Minibinder variants against a bacterial OmpA-like domain-containing protein

The target was a bacterial OmpA-like domain-containing protein, possibly a single domain of it. Its modelled binding site spanned strands, helices and loops, mixing hydrophobic residues with many acidic ones.

Target sequence: MKKIIVSTLVGLIGAASLSAADCVMVKDLNVQFKNASTVYSNSSEMKEIREYAQFLKETDLYTLIEGHTSSLAGAKYNYDLSSKRATKVRSELIRLGVSPSKVRAMGFGESSPLYNNNTESGAAQNRRVIGEVFNTAAELSNYIASEKSRIATIKYNEQ

Starting binder, 85 residues: GATATVPIDLFILILVFTEKNGKPEVDFYMLYPRKLSREERRRKRRIRREFKEALKNATVSKEGKVFTATVPNFGYFEYEISATE

Nothing was tested at the bench; all structures and effects on binding were computed. Each mutation was made in the template, the best binder at that point, and compared with it.

Trial 1 changed Y to A at position 32, in the binder's third strand. The tyrosine's contacts were unknown because the starting binder could not be placed reliably on the target. The variant was far superior by the score and became the template. A32 formed a backbone-to-backbone hydrogen bond with target V24. Since that bond needs no side chain, the bulky ring had probably kept the two strands from pairing.

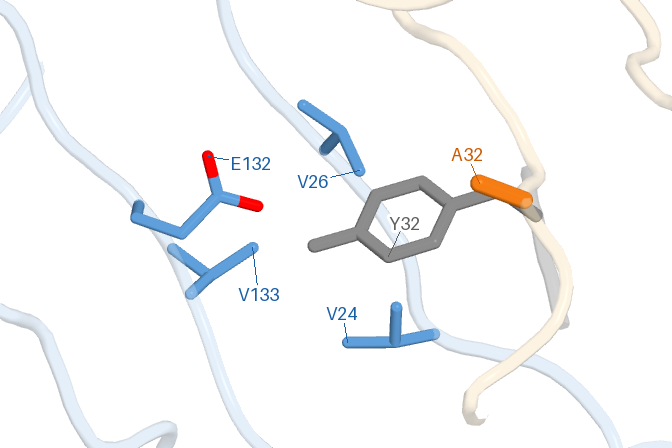
Y to A at position 32, with the old side chain gray, the new one orange, and target V24, V26, E132 and V133 blue. The close-ups each come from a single predicted structure, whose polar contacts are dashed; the text goes by what most predictions agree on, which may be fewer bonds.

Trial 2 changed F to Y at position 77, a loop residue with no persistent target contact. The score was essentially unchanged, and the template stayed. Tyrosine also found no steady partner, so its hydroxyl apparently added nothing.

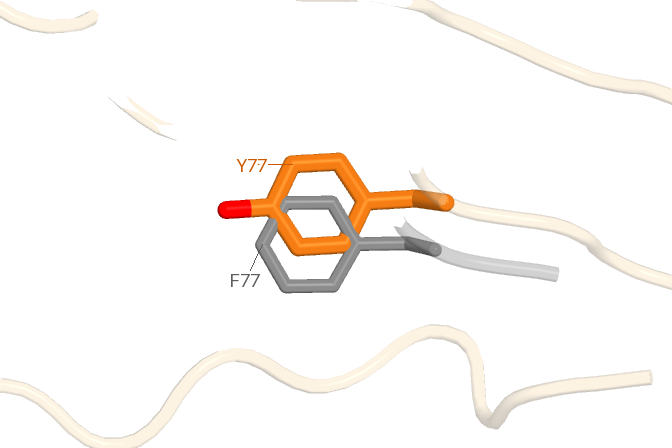
F to Y at position 77, with no target residue near enough to draw.

Trial 3 changed M to A at position 30, where the third strand's backbone hydrogen-bonded to that of target V26. By the score, this variant was far inferior, and it was dropped. The bond survived, but the binder shifted. Binder K44 and R48 lost salt bridges to target E132 and D28, respectively, while binder K52 gained bridges to target D28 and E48. Methionine may have supplied internal packing that held the binder's helix in position.

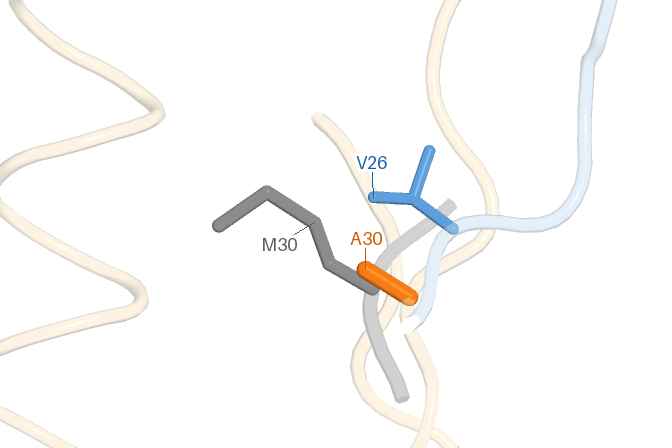
M to A at position 30, beside target V26.

Trial 4 changed V to I at position 6, a first-strand residue lacking stable target contact. The variant scored about level with the template and was set aside. The larger isoleucine did not engage the target either.

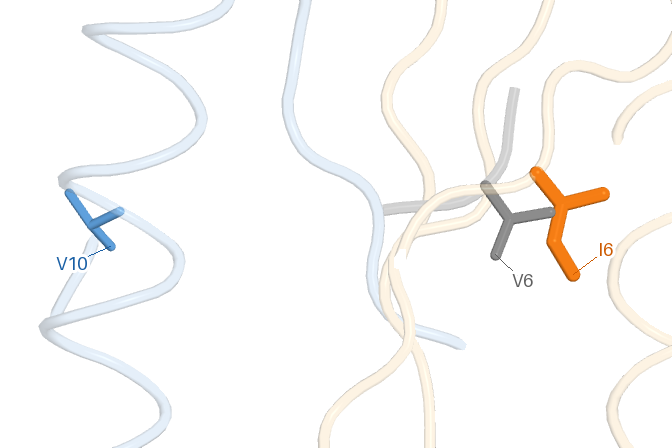
V to I at position 6, with target V10.

Trial 5 changed R to S at position 34. This loop arginine hydrogen-bonded to the backbones of target A21 and D22, lay against D22, C23 and N135, and formed a salt bridge with E139. The score hardly moved, and arginine stayed. Serine contacted only D22, keeping the backbone pairing and adding a hydrogen bond, which may have offset the losses.

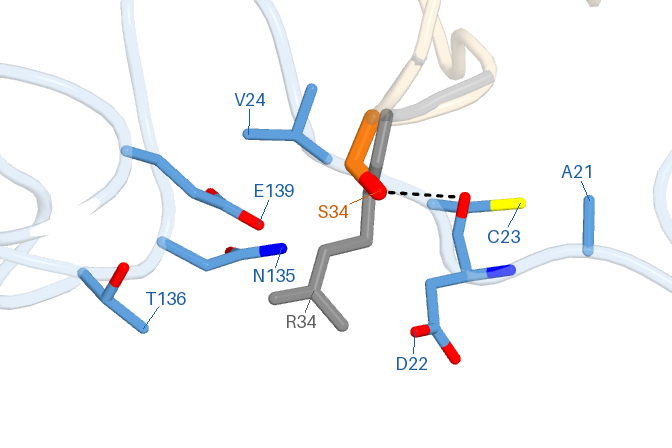
R to S at position 34, with target A21, D22, C23, N135 and E139.

Trial 6 changed R to I at position 48, a helix residue that rested against target V26 and D28 and paired with the charge of D28. The mutation was superior by the score and was carried forward. Isoleucine still touched D28, and binder R45 gained packing against target E132. The salt bridge was evidently dispensable, and a shorter side chain may have let the helix settle more favorably.

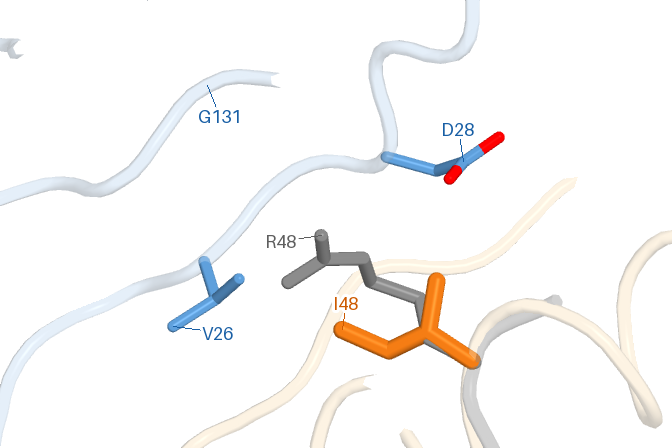
R to I at position 48, with target V26, D28 and G131.

Trial 7 repeated F to Y at position 77, which still lacked steady target contact in the new template. The result was neither superior nor inferior and was not kept. Tyrosine remained unengaged, and new contacts of binder I14 with target L12 and binder Y29 with target I5 brought no evident benefit.

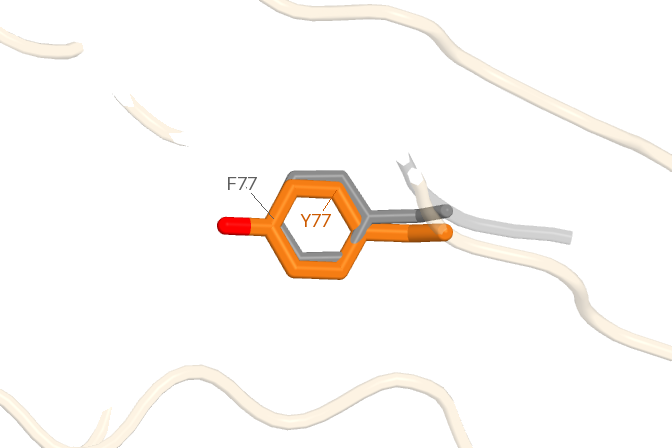
F to Y at position 77, with no target residue within drawing range.

Trial 8 changed R to M at position 41, where the helix lay against target E132 and Y143 and formed a salt bridge with E132. The variant proved far inferior by the score and was discarded. Methionine touched both residues but could not form the bridge. The binder moved, its R34 leaving target N135 and its R42 replacing R46 against target L114. The positive charge was therefore likely to matter more than packing alone.

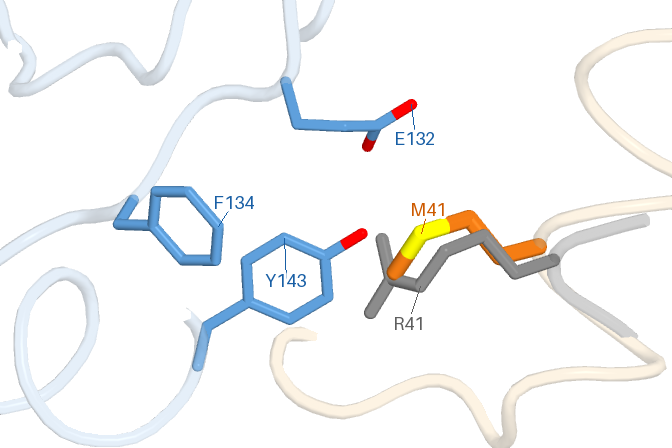
R to M at position 41, with target E132, F134 and Y143.

Trial 9 changed T to E at position 5, in the first strand and without lasting target contact. No appreciable difference in score followed, so the template stood. The added negative charge found no stable partner on the target.

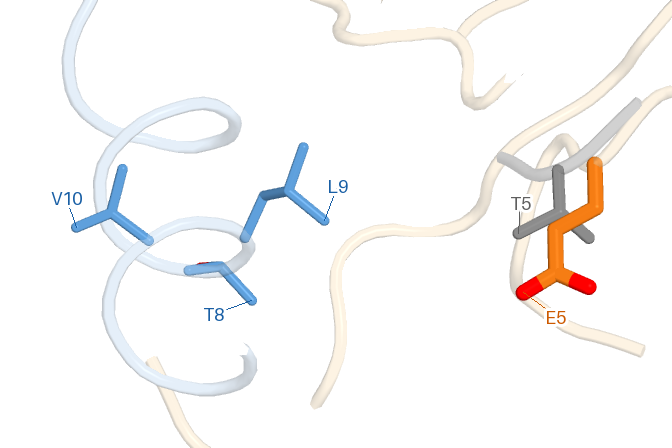
T to E at position 5, with target T8, L9 and V10.

Trial 10 changed E to Q at position 85, the binder's C-terminal residue, which had no regular target contact. The variant scored comparably and was not adopted. Glutamine was equally uninvolved, suggesting that charge mattered little there.

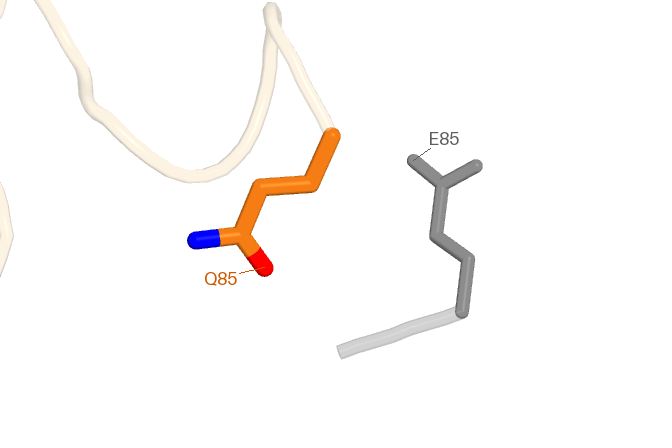
E to Q at position 85, with the old binder overlaid on the new pose and no target residue near enough to draw.

Trial 11 changed R to S at position 49, a helix residue lying against target Y115. The score stayed much the same, and the template was retained. Serine hydrogen-bonded to Y115, the binder shifted, and its K52 met target D28. These contacts perhaps compensated for the lost packing.

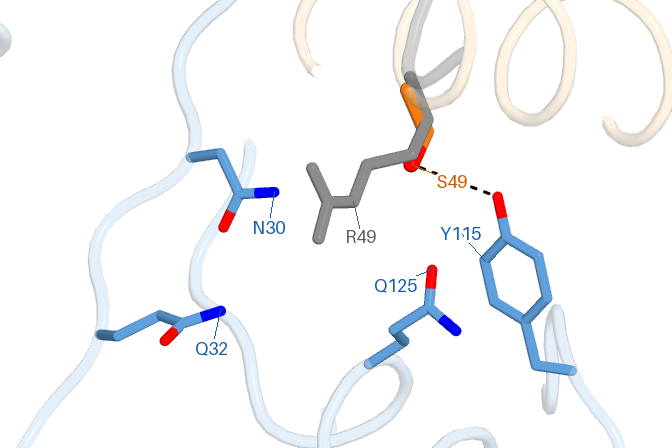
R to S at position 49, with target N30, Q32, Y115 and Q125.

Trial 12 changed S to T at position 61, a fourth-strand residue with no consistent target contact. The two designs were about equal by the score, and serine stayed. Threonine likewise made no lasting contact.

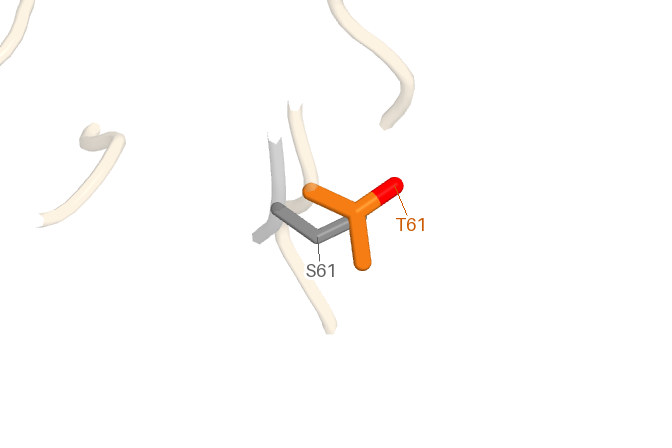
S to T at position 61, with no target residue close enough to show.

Trial 13 changed Y to G at position 76, a loop residue that had no sustained contact with the target. By the score the variant was superior, and it became the template. Glycine only grazed target K2, but the binder repositioned. Its L31, I48 and K52 gained packing against target M25, V26 and D28, respectively, while its R45 lost packing against E132. The benefit was probably indirect, with a smaller, more flexible residue allowing a better fit elsewhere.

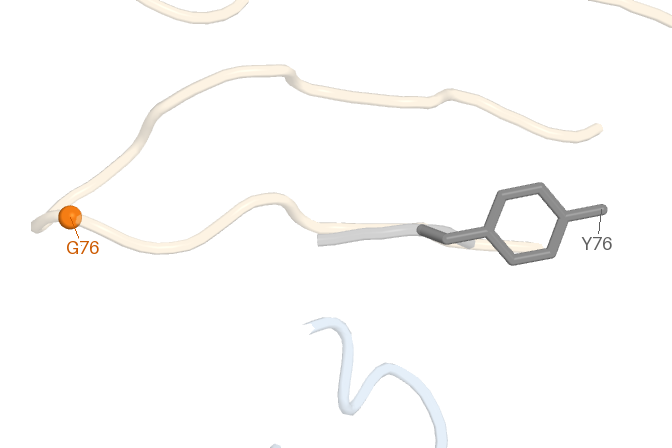
Y to G at position 76, with the old binder overlaid on the new pose and no target residue within drawing range.

Trial 14 repeated R to S at position 34, where arginine still contacted target A21, D22, C23, N135 and E139. Again the score was little changed, and the mutation was not kept. Serine hydrogen-bonded to D22 and touched C23, while binder R42 gained contacts with target P113 and L114. The backbone pairing with D22, common to both residues, may explain the tolerance.

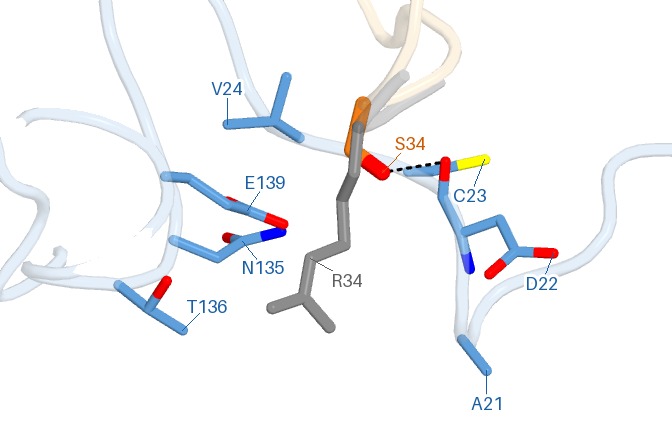
R to S at position 34, near target A21, D22, C23, N135 and E139.

Trial 15 changed E to D at position 80, a sixth-strand residue that only brushed target I5. The variant roughly matched the template by the score and did not replace it. Aspartate formed a salt bridge with target K3, lay against K3 and I5, and paired its backbone with I4 and V6. Binder R42 also met target L114, but the packing gained by L31, I48 and K52 in trial 13 disappeared, possibly cancelling the gains.

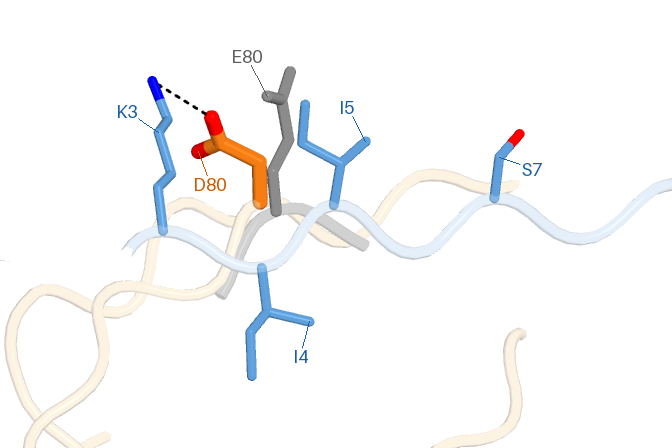
E to D at position 80, with target K3, I4, I5 and S7.

Trial 16 changed R to E at position 45. This helix arginine formed salt bridges with target E66 and E132, hydrogen-bonded to Y143, touched L114 and I130, and sat near the like-charged R128. The charge reversal left the score about the same and was not retained. Glutamate kept the L114 and I130 contacts and bridged to R128. Elsewhere, binder R42 bonded to the backbone of target P113, and binder I48 left target V26. With both charges nearby, this part of the target apparently offered a partner for either residue.

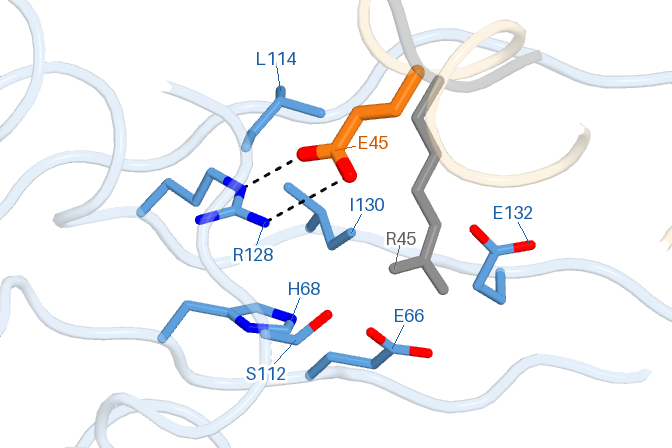
R to E at position 45, with target E66, L114, R128, I130 and E132.

Trial 17 changed K to M at position 44, a helix residue salt-bridged to target E132. The score showed no real change, and lysine stayed. Methionine made only glancing contact with target V26 and E132. Binder R42 gained contacts with target P113 and L114, while binder R45 left target E66, R128 and Y143 for the backbone of G131. This rearrangement may have made up for the missing bridge.

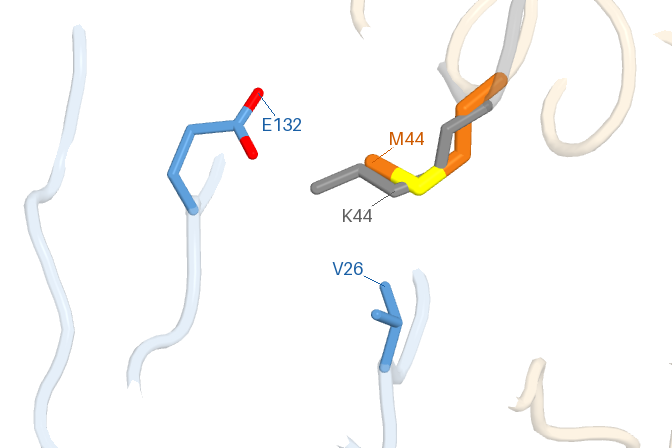
K to M at position 44, with target V26 and E132.

Trial 18 returned to F to Y at position 77, where phenylalanine now rested against target I4. The variant was on a par with the template by the score and was not adopted. Tyrosine kept that contact and also reached target K2, suggesting that either ring served.

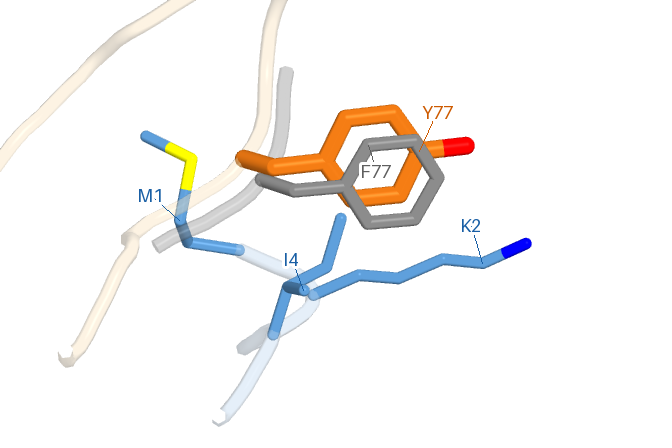
F to Y at position 77, with target M1, K2 and I4.

The best design was the template from trial 13, carrying Y to A at position 32, R to I at position 48 and Y to G at position 76. It was far superior to the start by the score, and its interface was predicted with confidence.

Best design: GATATVPIDLFILILVFTEKNGKPEVDFYMLAPRKLSREERRRKRRIIREFKEALKNATVSKEGKVFTATVPNFGGFEYEISATE

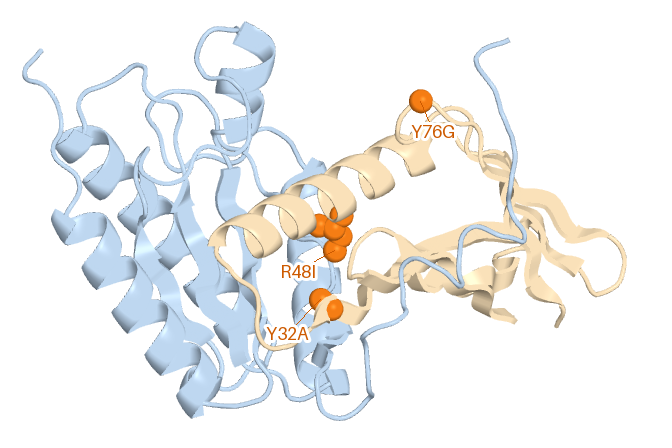
The whole final complex, with the target pale blue, the binder pale orange and side chains differing from the start as orange spheres.

The predictions favored a binder whose backbone at positions 30, 32 and 34 paired with target V26, V24 and D22, flanked by binder I14, Y29 and L31 against target M25. Position 32 was best kept small, whereas position 30 favored methionine over alanine, and position 34 accepted arginine or serine. On the basic helix, the predictions favored arginine at position 41 facing target E132 and the shorter, nonpolar isoleucine at position 48 beside target V26 and D28. Positions 44, 45 and 49 each tolerated losing their positive charge. Glycine was preferred to tyrosine at loop position 76, while modest changes outside the interface made little difference. For predicted binding, the choices to avoid were a bulky ring at position 32, a truncated side chain at position 30 and loss of the charge at position 41.